User: A tryptophan sits on a helix at one end of this site on the type VII secretion system protein ESAT-6 from Thermomonosporaceae. How does the starting minibinder meet it and the surface beyond?

Target sequence: MSTYPPSPGTLRSPSDPPPAGDTQRPNPEYADLYQAYQRAFESAHTLEKALDPPVRTAGDAWVGPAARGWQNDLETQRGELKKAATQILWDIYGALSKVPPFIPK

Starting binder sequence: DKKKKIEAAVERAEKEFDEVVSVRLLELMQDQKKPGINWEPGRELLRVVFRIMRLLFRFQYEIRKRR

Here is the predicted structure of the unmutated complex.
Amino acid sequence: MSTYPPSPGTLRSPSDPPPAGDTQRPNPEYADLYQAYQRAFESAHTLEKALDPPVRTAGDAWVGPAARGWQNDLETQRGELKKAATQILWDIYGALSKVPPFIPK
Amino acid sequence: DKKKKIEAAVERAEKEFDEVVSVRLLELMQDQKKPGINWEPGRELLRVVFRIMRLLFRFQYEIRKRR
Repeated sequence: MSTYPPSPGTLRSPSDPPPAGDTQRPNPEYADLYQAYQRAFESAHTLEKALDPPVRTAGDAWVGPAARGWQNDLETQRGELKKAATQILWDIYGALSKVPPFIPK
Repeated sequence: DKKKKIEAAVERAEKEFDEVVSVRLLELMQDQKKPGINWEPGRELLRVVFRIMRLLFRFQYEIRKRR
């Protein structure tokens, strides 16, 4: 899968009011996975975006075989970053999807 | 100009990667203990992160040598 799963902000938060009011509480298993998802998602997004300027700029600023090699290596690793990040994010998201956000008190 | 622009872009990226590694490493190791998740892609993510940091460092080293 080459696209990120839905961002944490689009998912039910452990901090949301429970739908059944006083008869439910946040599920700690969901809260733990949600936190792991938030951390991984924000880190992956930050890292991928941080590579946009050097990838975009390198072709204009630096010429020769060393520059072409470096630029190609960076672009390759950026693709590998996205691939690996996508895989772990979908695995965490899948685990989240199997756990109810709220459970009975 | 263009050379200063790429130098700034690489320096900024290096700082972001260094912060993610130095600040988040312990949290990522703790997250690897959570059941129900295949963490092998997370280990691959870390390998890729370190490879990228090496590329960014190599760029800075090469630019400084040419001064």

Expert: Every structure and outcome here is a prediction, with no measured affinity behind it. That tryptophan is the target's Trp70, and binder Val10 and Phe59 rest against it. The binder's two helices run along a target surface rich in leucine and alanine, and the loop between them reaches target Leu33 and Ile92. Polar target residues, including Arg39, Gln77 and Glu80, also meet the binder.

User: Taking that binder as the baseline, what do E27W and L55N do?

Expert: They are expected to hurt. Binder Trp27 lies against target Ala36 and Arg39 but cannot keep the glutamate's salt bridge to Arg39. On the binder's second helix, Asn55 adds a hydrogen bond to target Gln77 while giving up the leucine's contacts with Asp73 and Leu74. Either loss could be responsible.

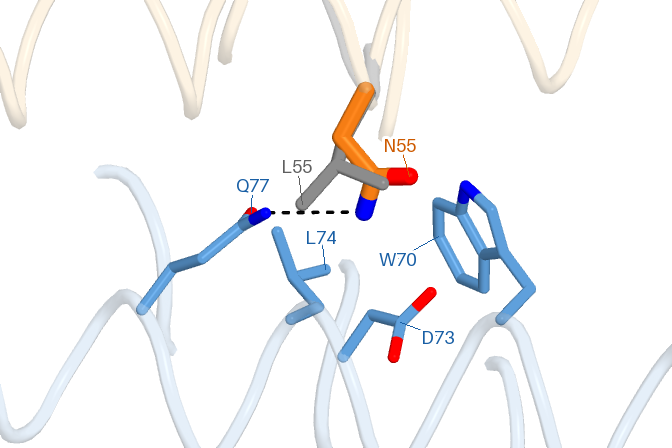
L55N beside target Trp70, Asp73, Leu74 and Gln77, with the old side chain gray, the new one orange and target residues blue. Throughout, dashed lines are the polar contacts of just the one model drawn; only those that persist from model to model count as bonds in the text.

User: What about V48L, R51E and R66L?

Expert: This design comes out far behind in the prediction, with no reliable placement on the target. In the baseline, binder Val48 touches target Glu80 and Leu81, binder Arg51 hydrogen bonds to target Gln77, and binder Arg66 only grazes the surface. A glutamate at 51 might repel target Glu80, but the three changes cannot be separated.

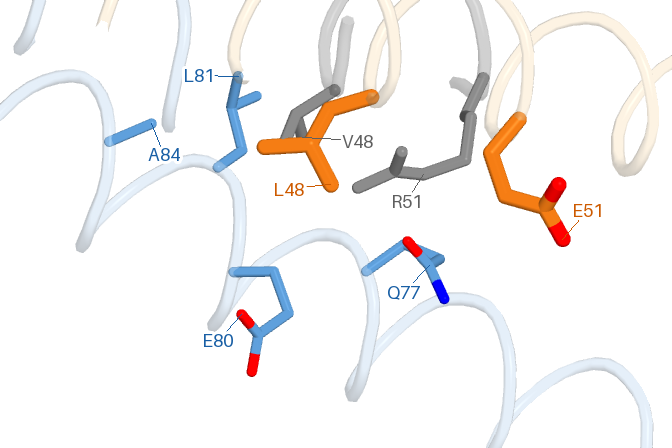
V48L and R51E with target Gln77, Glu80, Leu81 and Ala84.

User: How do E16S and L55F fare?

Expert: The pair is computed to be unfavorable. Binder Ser16 keeps little of the glutamate's contact with target Ala50. Binder Phe55 lies against target Trp70, Asp73 and Leu74, but the backbone hydrogen bond to Trp70 and the contact with Gln77 disappear. Binder Val10 also leaves that tryptophan, so the bulkier ring may disturb the local fit.

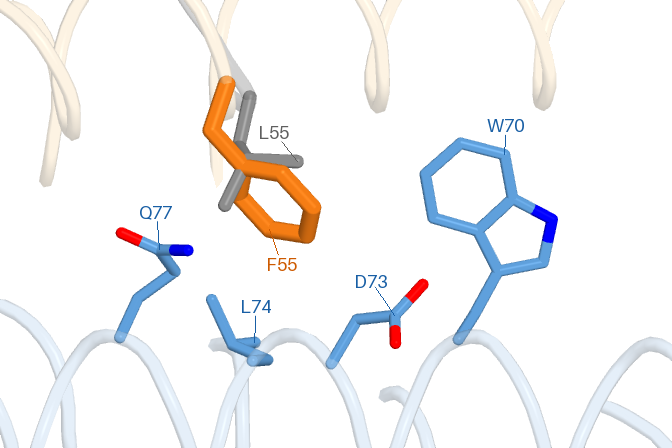
L55F among target Trp70, Asp73, Leu74 and Gln77.

User: And I37T with L45I?

Expert: These are expected to hurt badly, and the binder's position becomes uncertain. In the baseline, Ile37 in the binder's loop covers target Leu33 and Ile92, while binder Leu45 sits against target Leu81, Ala84 and Ala85. Threonine is smaller and more polar than isoleucine, and isoleucine branches closer to the backbone than leucine, so either change could spoil a nonpolar fit.

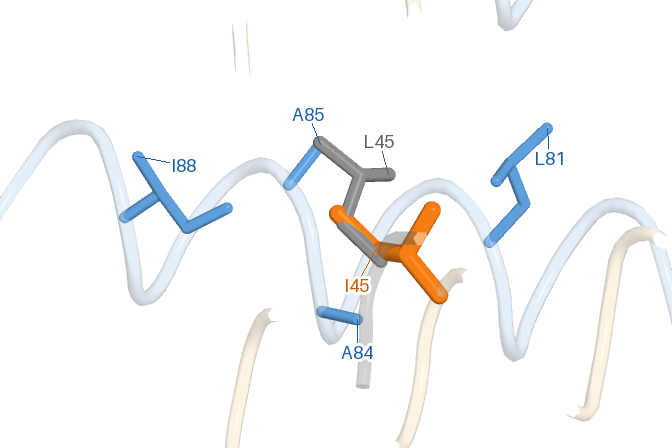
L45I with target Leu81, Ala84, Ala85 and Ile88.

User: What happens with E16Q and L55I?

Expert: The design comes out behind in the prediction. Binder Gln16 leaves target Ala50 and only brushes Pro53. Binder Ile55 retains target Asp73 and Leu74 but loses Gln77 and the backbone hydrogen bond to Trp70. Ile6 and Val10 on the binder's first helix lose contacts too, so the cost may be spread across both helices.

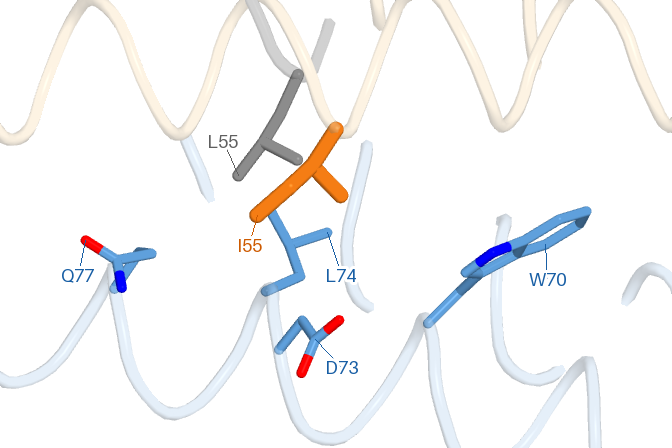
L55I beside target Trp70, Asp73, Leu74 and Gln77.

User: What do K34R and V48Y do?

Expert: They are computed to be unfavorable. Binder Lys34 rests on target Asp32 and Ala36, whereas the arginine gives those up and approaches target Arg39, where repulsion is plausible. Binder Tyr48 meets the same target residues as the valine, Glu80 and Leu81, so its extra bulk finds no new partner.

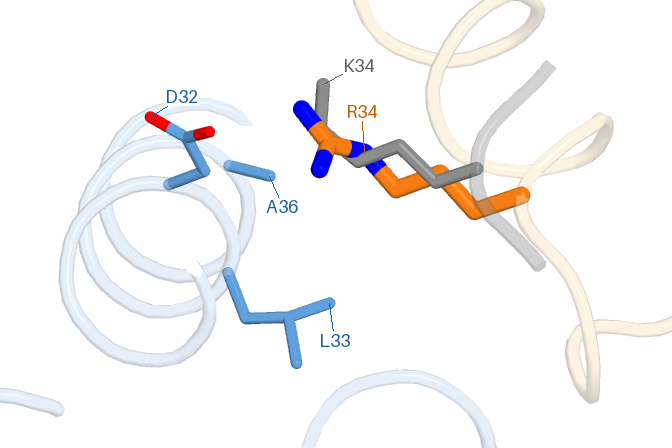
K34R near target Asp32, Leu33 and Ala36.

User: How about A9E and F59V?

Expert: Together they are expected to hurt. Binder Glu9 keeps the alanine's contacts with target Pro53 and Pro54 and adds a hydrogen bond to Thr57. However, binder Phe59 spans target Trp62 and Trp70, and valine reaches only Trp70. The lost coverage may outweigh the new bond.

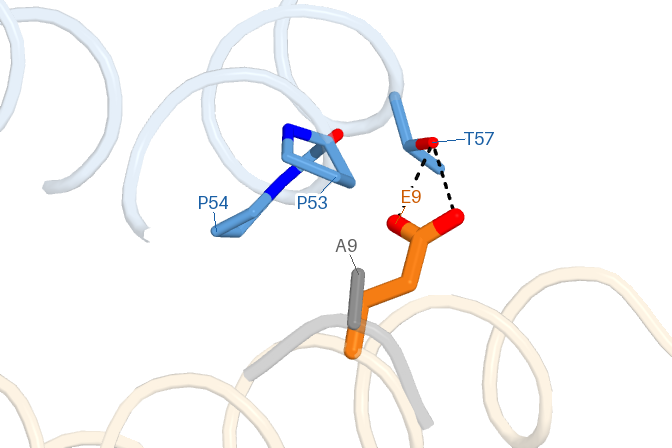
A9E with target Pro53, Pro54 and Thr57.

User: And V49F with R66M?

Expert: That design is computed to be strongly unfavorable, and no dependable complex emerges. In the baseline, binder Val49 only skims target Leu47 and Leu81, as binder Arg66 does target Trp62 and Ala66. Such light contacts do not explain the result, though there may be no room for a ring at 49.

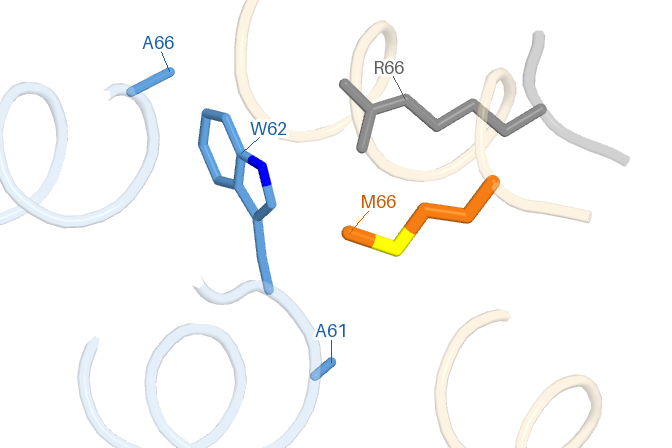
R66M near target Ala61, Trp62 and Ala66.

User: What comes of D31I and P35V?

Expert: This design comes out ahead in the prediction and becomes the baseline. Near the end of the binder's first helix, Ile31 trades the aspartate's salt bridge with target Arg39 for packing across Ala36, Arg39 and Ala40. Binder Val35 reaches target Leu33, where the proline has no steady contact. Nonpolar side chains probably suit this patch because alanine and leucine offer them hydrocarbon to bury. The whole binder also shifts, so the gain need not be entirely local.

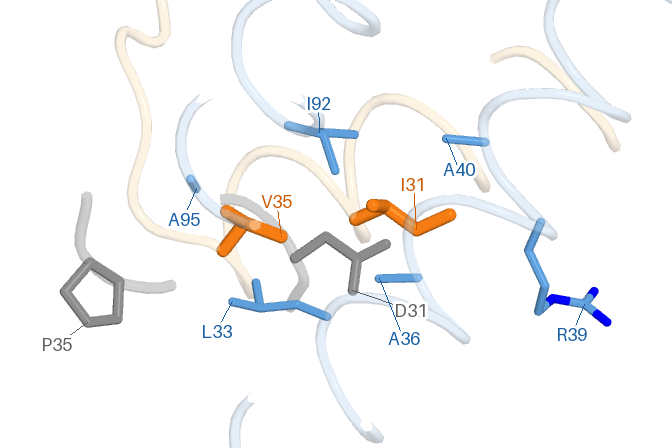
D31I and P35V with target Leu33, Ala36, Arg39 and Ala40.

User: From there, what do E16K and L28A do?

Expert: They are expected to hurt. Binder Lys16 gains contact with target Thr46 and Ala50. But binder Leu28 covers target Ala40, Ser43 and Ala44, and alanine keeps only Ala40. The binder shifts again, perhaps because it takes a larger side chain to fill the space opposite these small residues.

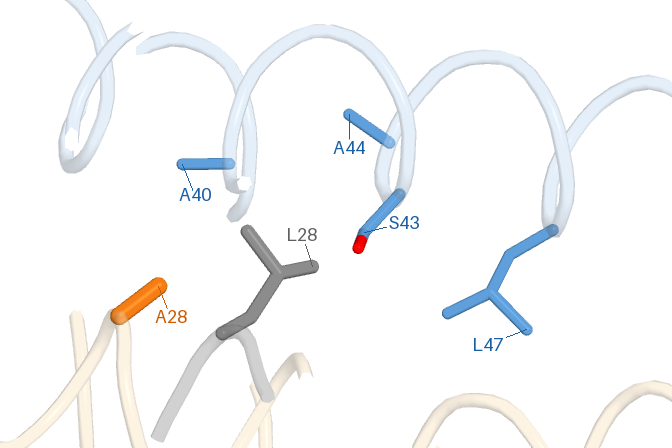
L28A opposite target Ala40, Ser43, Ala44 and Leu47.

User: What about R12I and I37V?

Expert: The pair is computed to be favorable, and both changes join the baseline. In the binder's loop, Val37 touches target Asp91 and Ile92, whereas the isoleucine at this stage meets only Asp91. Binder position 12 has no steady target contact with either side chain. Elsewhere, binder Leu56 gains target Trp70 and binder Arg66 gains target Trp62. The loop may sit better, though an indirect effect from position 12 is also possible.

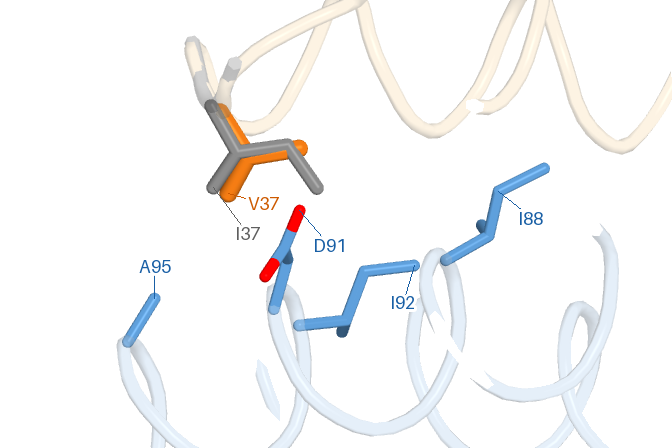
I37V beside target Ile88, Asp91, Ile92 and Ala95.

User: How do V37Y and F59T compare?

Expert: In the prediction they come out far behind. Binder Tyr37 loses target Ile92 and hardly reaches Asp91. Binder Thr59 hydrogen bonds to target Trp70 but abandons Ala58 and Trp62, and the salt bridge from binder Glu27 to target Arg39 also goes. As with valine, a short side chain at 59 seems unable to span the tryptophans, although the tyrosine may share the blame.

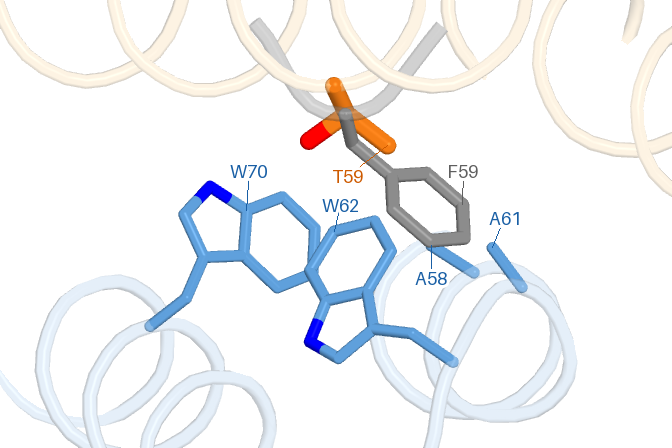
F59T with target Ala58, Ala61, Trp62 and Trp70.

User: And I6M with R66T?

Expert: The design comes out about level in the prediction, so the baseline stays. Binder Met6 rests on target Ala61 just as the isoleucine does. Binder Thr66 keeps little of the arginine's contact with target Trp62, which suggests that contact is not essential.

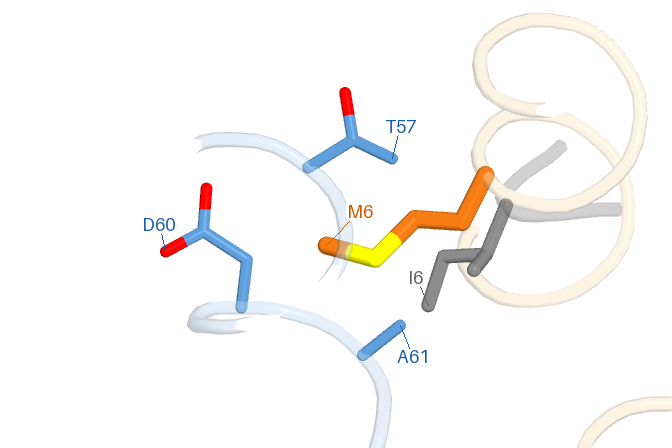
I6M near target Thr57, Asp60 and Ala61.

User: What do R24E, L55I and F59M do?

Expert: They are expected to help, and all three enter the baseline. Binder Glu24 keeps the arginine's contacts with target Ser43, Thr46 and Leu47 and adds a hydrogen bond to Ser43. Binder Ile55 loses the backbone hydrogen bond to target Trp70 but still lies against Trp70, Asp73 and Leu74. Binder Met59, long and flexible, preserves the phenylalanine's reach across target Ala58, Trp62 and Trp70. Binder Arg58 and Glu62 also close around target Trp70. L55I appears in an earlier losing design as well, so its effect may depend on context, or the other changes may supply the gain.

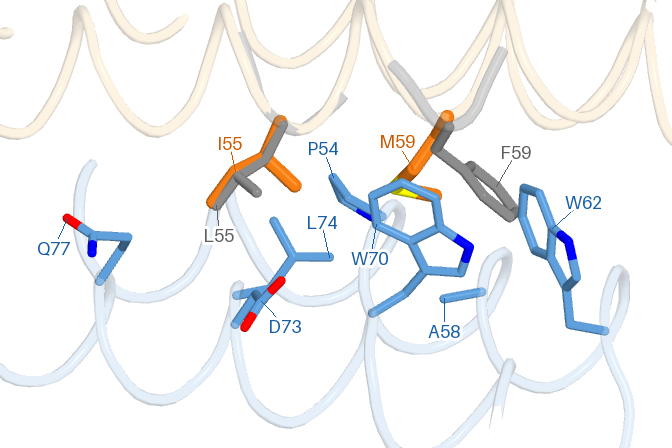
L55I and F59M among target Ala58, Trp62, Trp70, Asp73 and Leu74.

User: What happens with V21I and R58Q?

Expert: These changes are computed to be unfavorable. Binder Ile21 touches target Leu47, as the valine does. Binder Gln58 largely loses the arginine's contact with target Trp70, and binder Met59 slips off target Trp62. Thinner coverage of the tryptophans is a likely cause, since arginine's long side chain is well suited to lying along a ring.

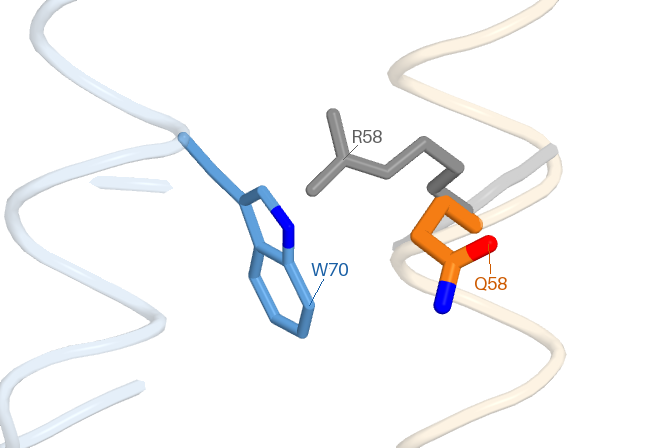
R58Q beside target Trp70.

User: And V21I paired with E16Q?

Expert: That pair is computed to be roughly neutral, and the baseline is kept. Binder Gln16 hydrogen bonds to the backbone of target Ala50, where the glutamate only grazes Pro53. Binder Ile21 extends from target Leu47 to Ala50 and Leu51, but binder Phe17 loses those same two residues, so gains and losses may cancel. With V21I tolerated here, R58Q looks the more likely culprit in the previous design.

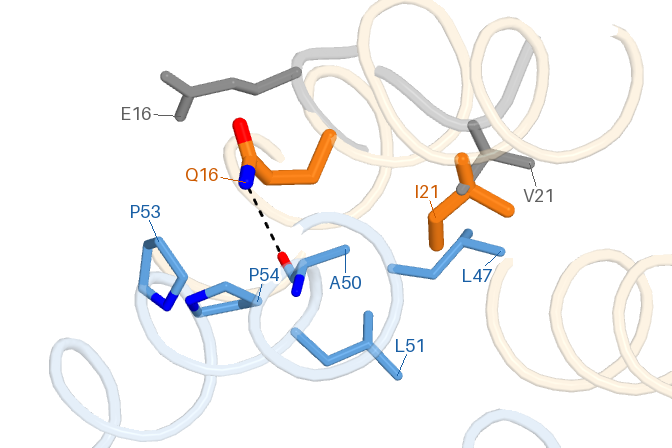
V21I and E16Q with target Leu47, Ala50, Leu51 and Pro53.

User: Which design is best overall?

Expert: The one carrying R12I, R24E, D31I, P35V, I37V, L55I and F59M. It comes out far ahead of the start in the prediction, and its interface is modelled with confidence.

Its sequence: DKKKKIEAAVEIAEKEFDEVVSVELLELMQIQKKVGVNWEPGRELLRVVFRIMRILFRMQYEIRKRR

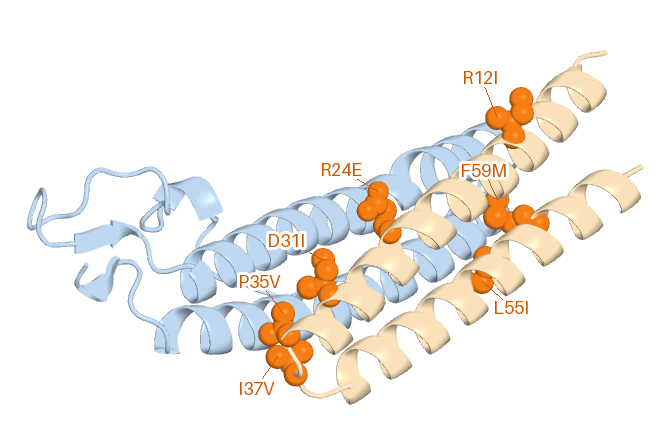
The whole final complex, with the target pale blue, the binder pale orange and side chains that differ from the start as orange spheres.

User: So what does this target want from a binder?

Expert: The predictions favor broad coverage of target Trp62 and Trp70. On the binder, that means methionine or phenylalanine at 59, leucine or isoleucine at 55, and arginine at 58. At the other end, around target Leu33, Ala36, Ala40 and Ile92, they favor aliphatic binder residues: Leu28, Ile31, Val35 and Val37.

Between those ends, binder Phe17, Val21, Leu45, Val48 and Ile52 cover target Leu47, Leu51 and Leu81. Binder Glu24, Glu27 and Arg51 supply polar links to target Ser43, Arg39 and Gln77, respectively.

The predictions disfavor designs that shorten binder positions 28, 58 or 59, put threonine or tyrosine at 37, or place aromatic rings at 48, 49 or 55. Like charges brought toward target Arg39 or Glu80 also look risky, and a new hydrogen bond does not appear to make up for lost nonpolar packing. Because every design combines changes, these preferences for single positions remain inferences.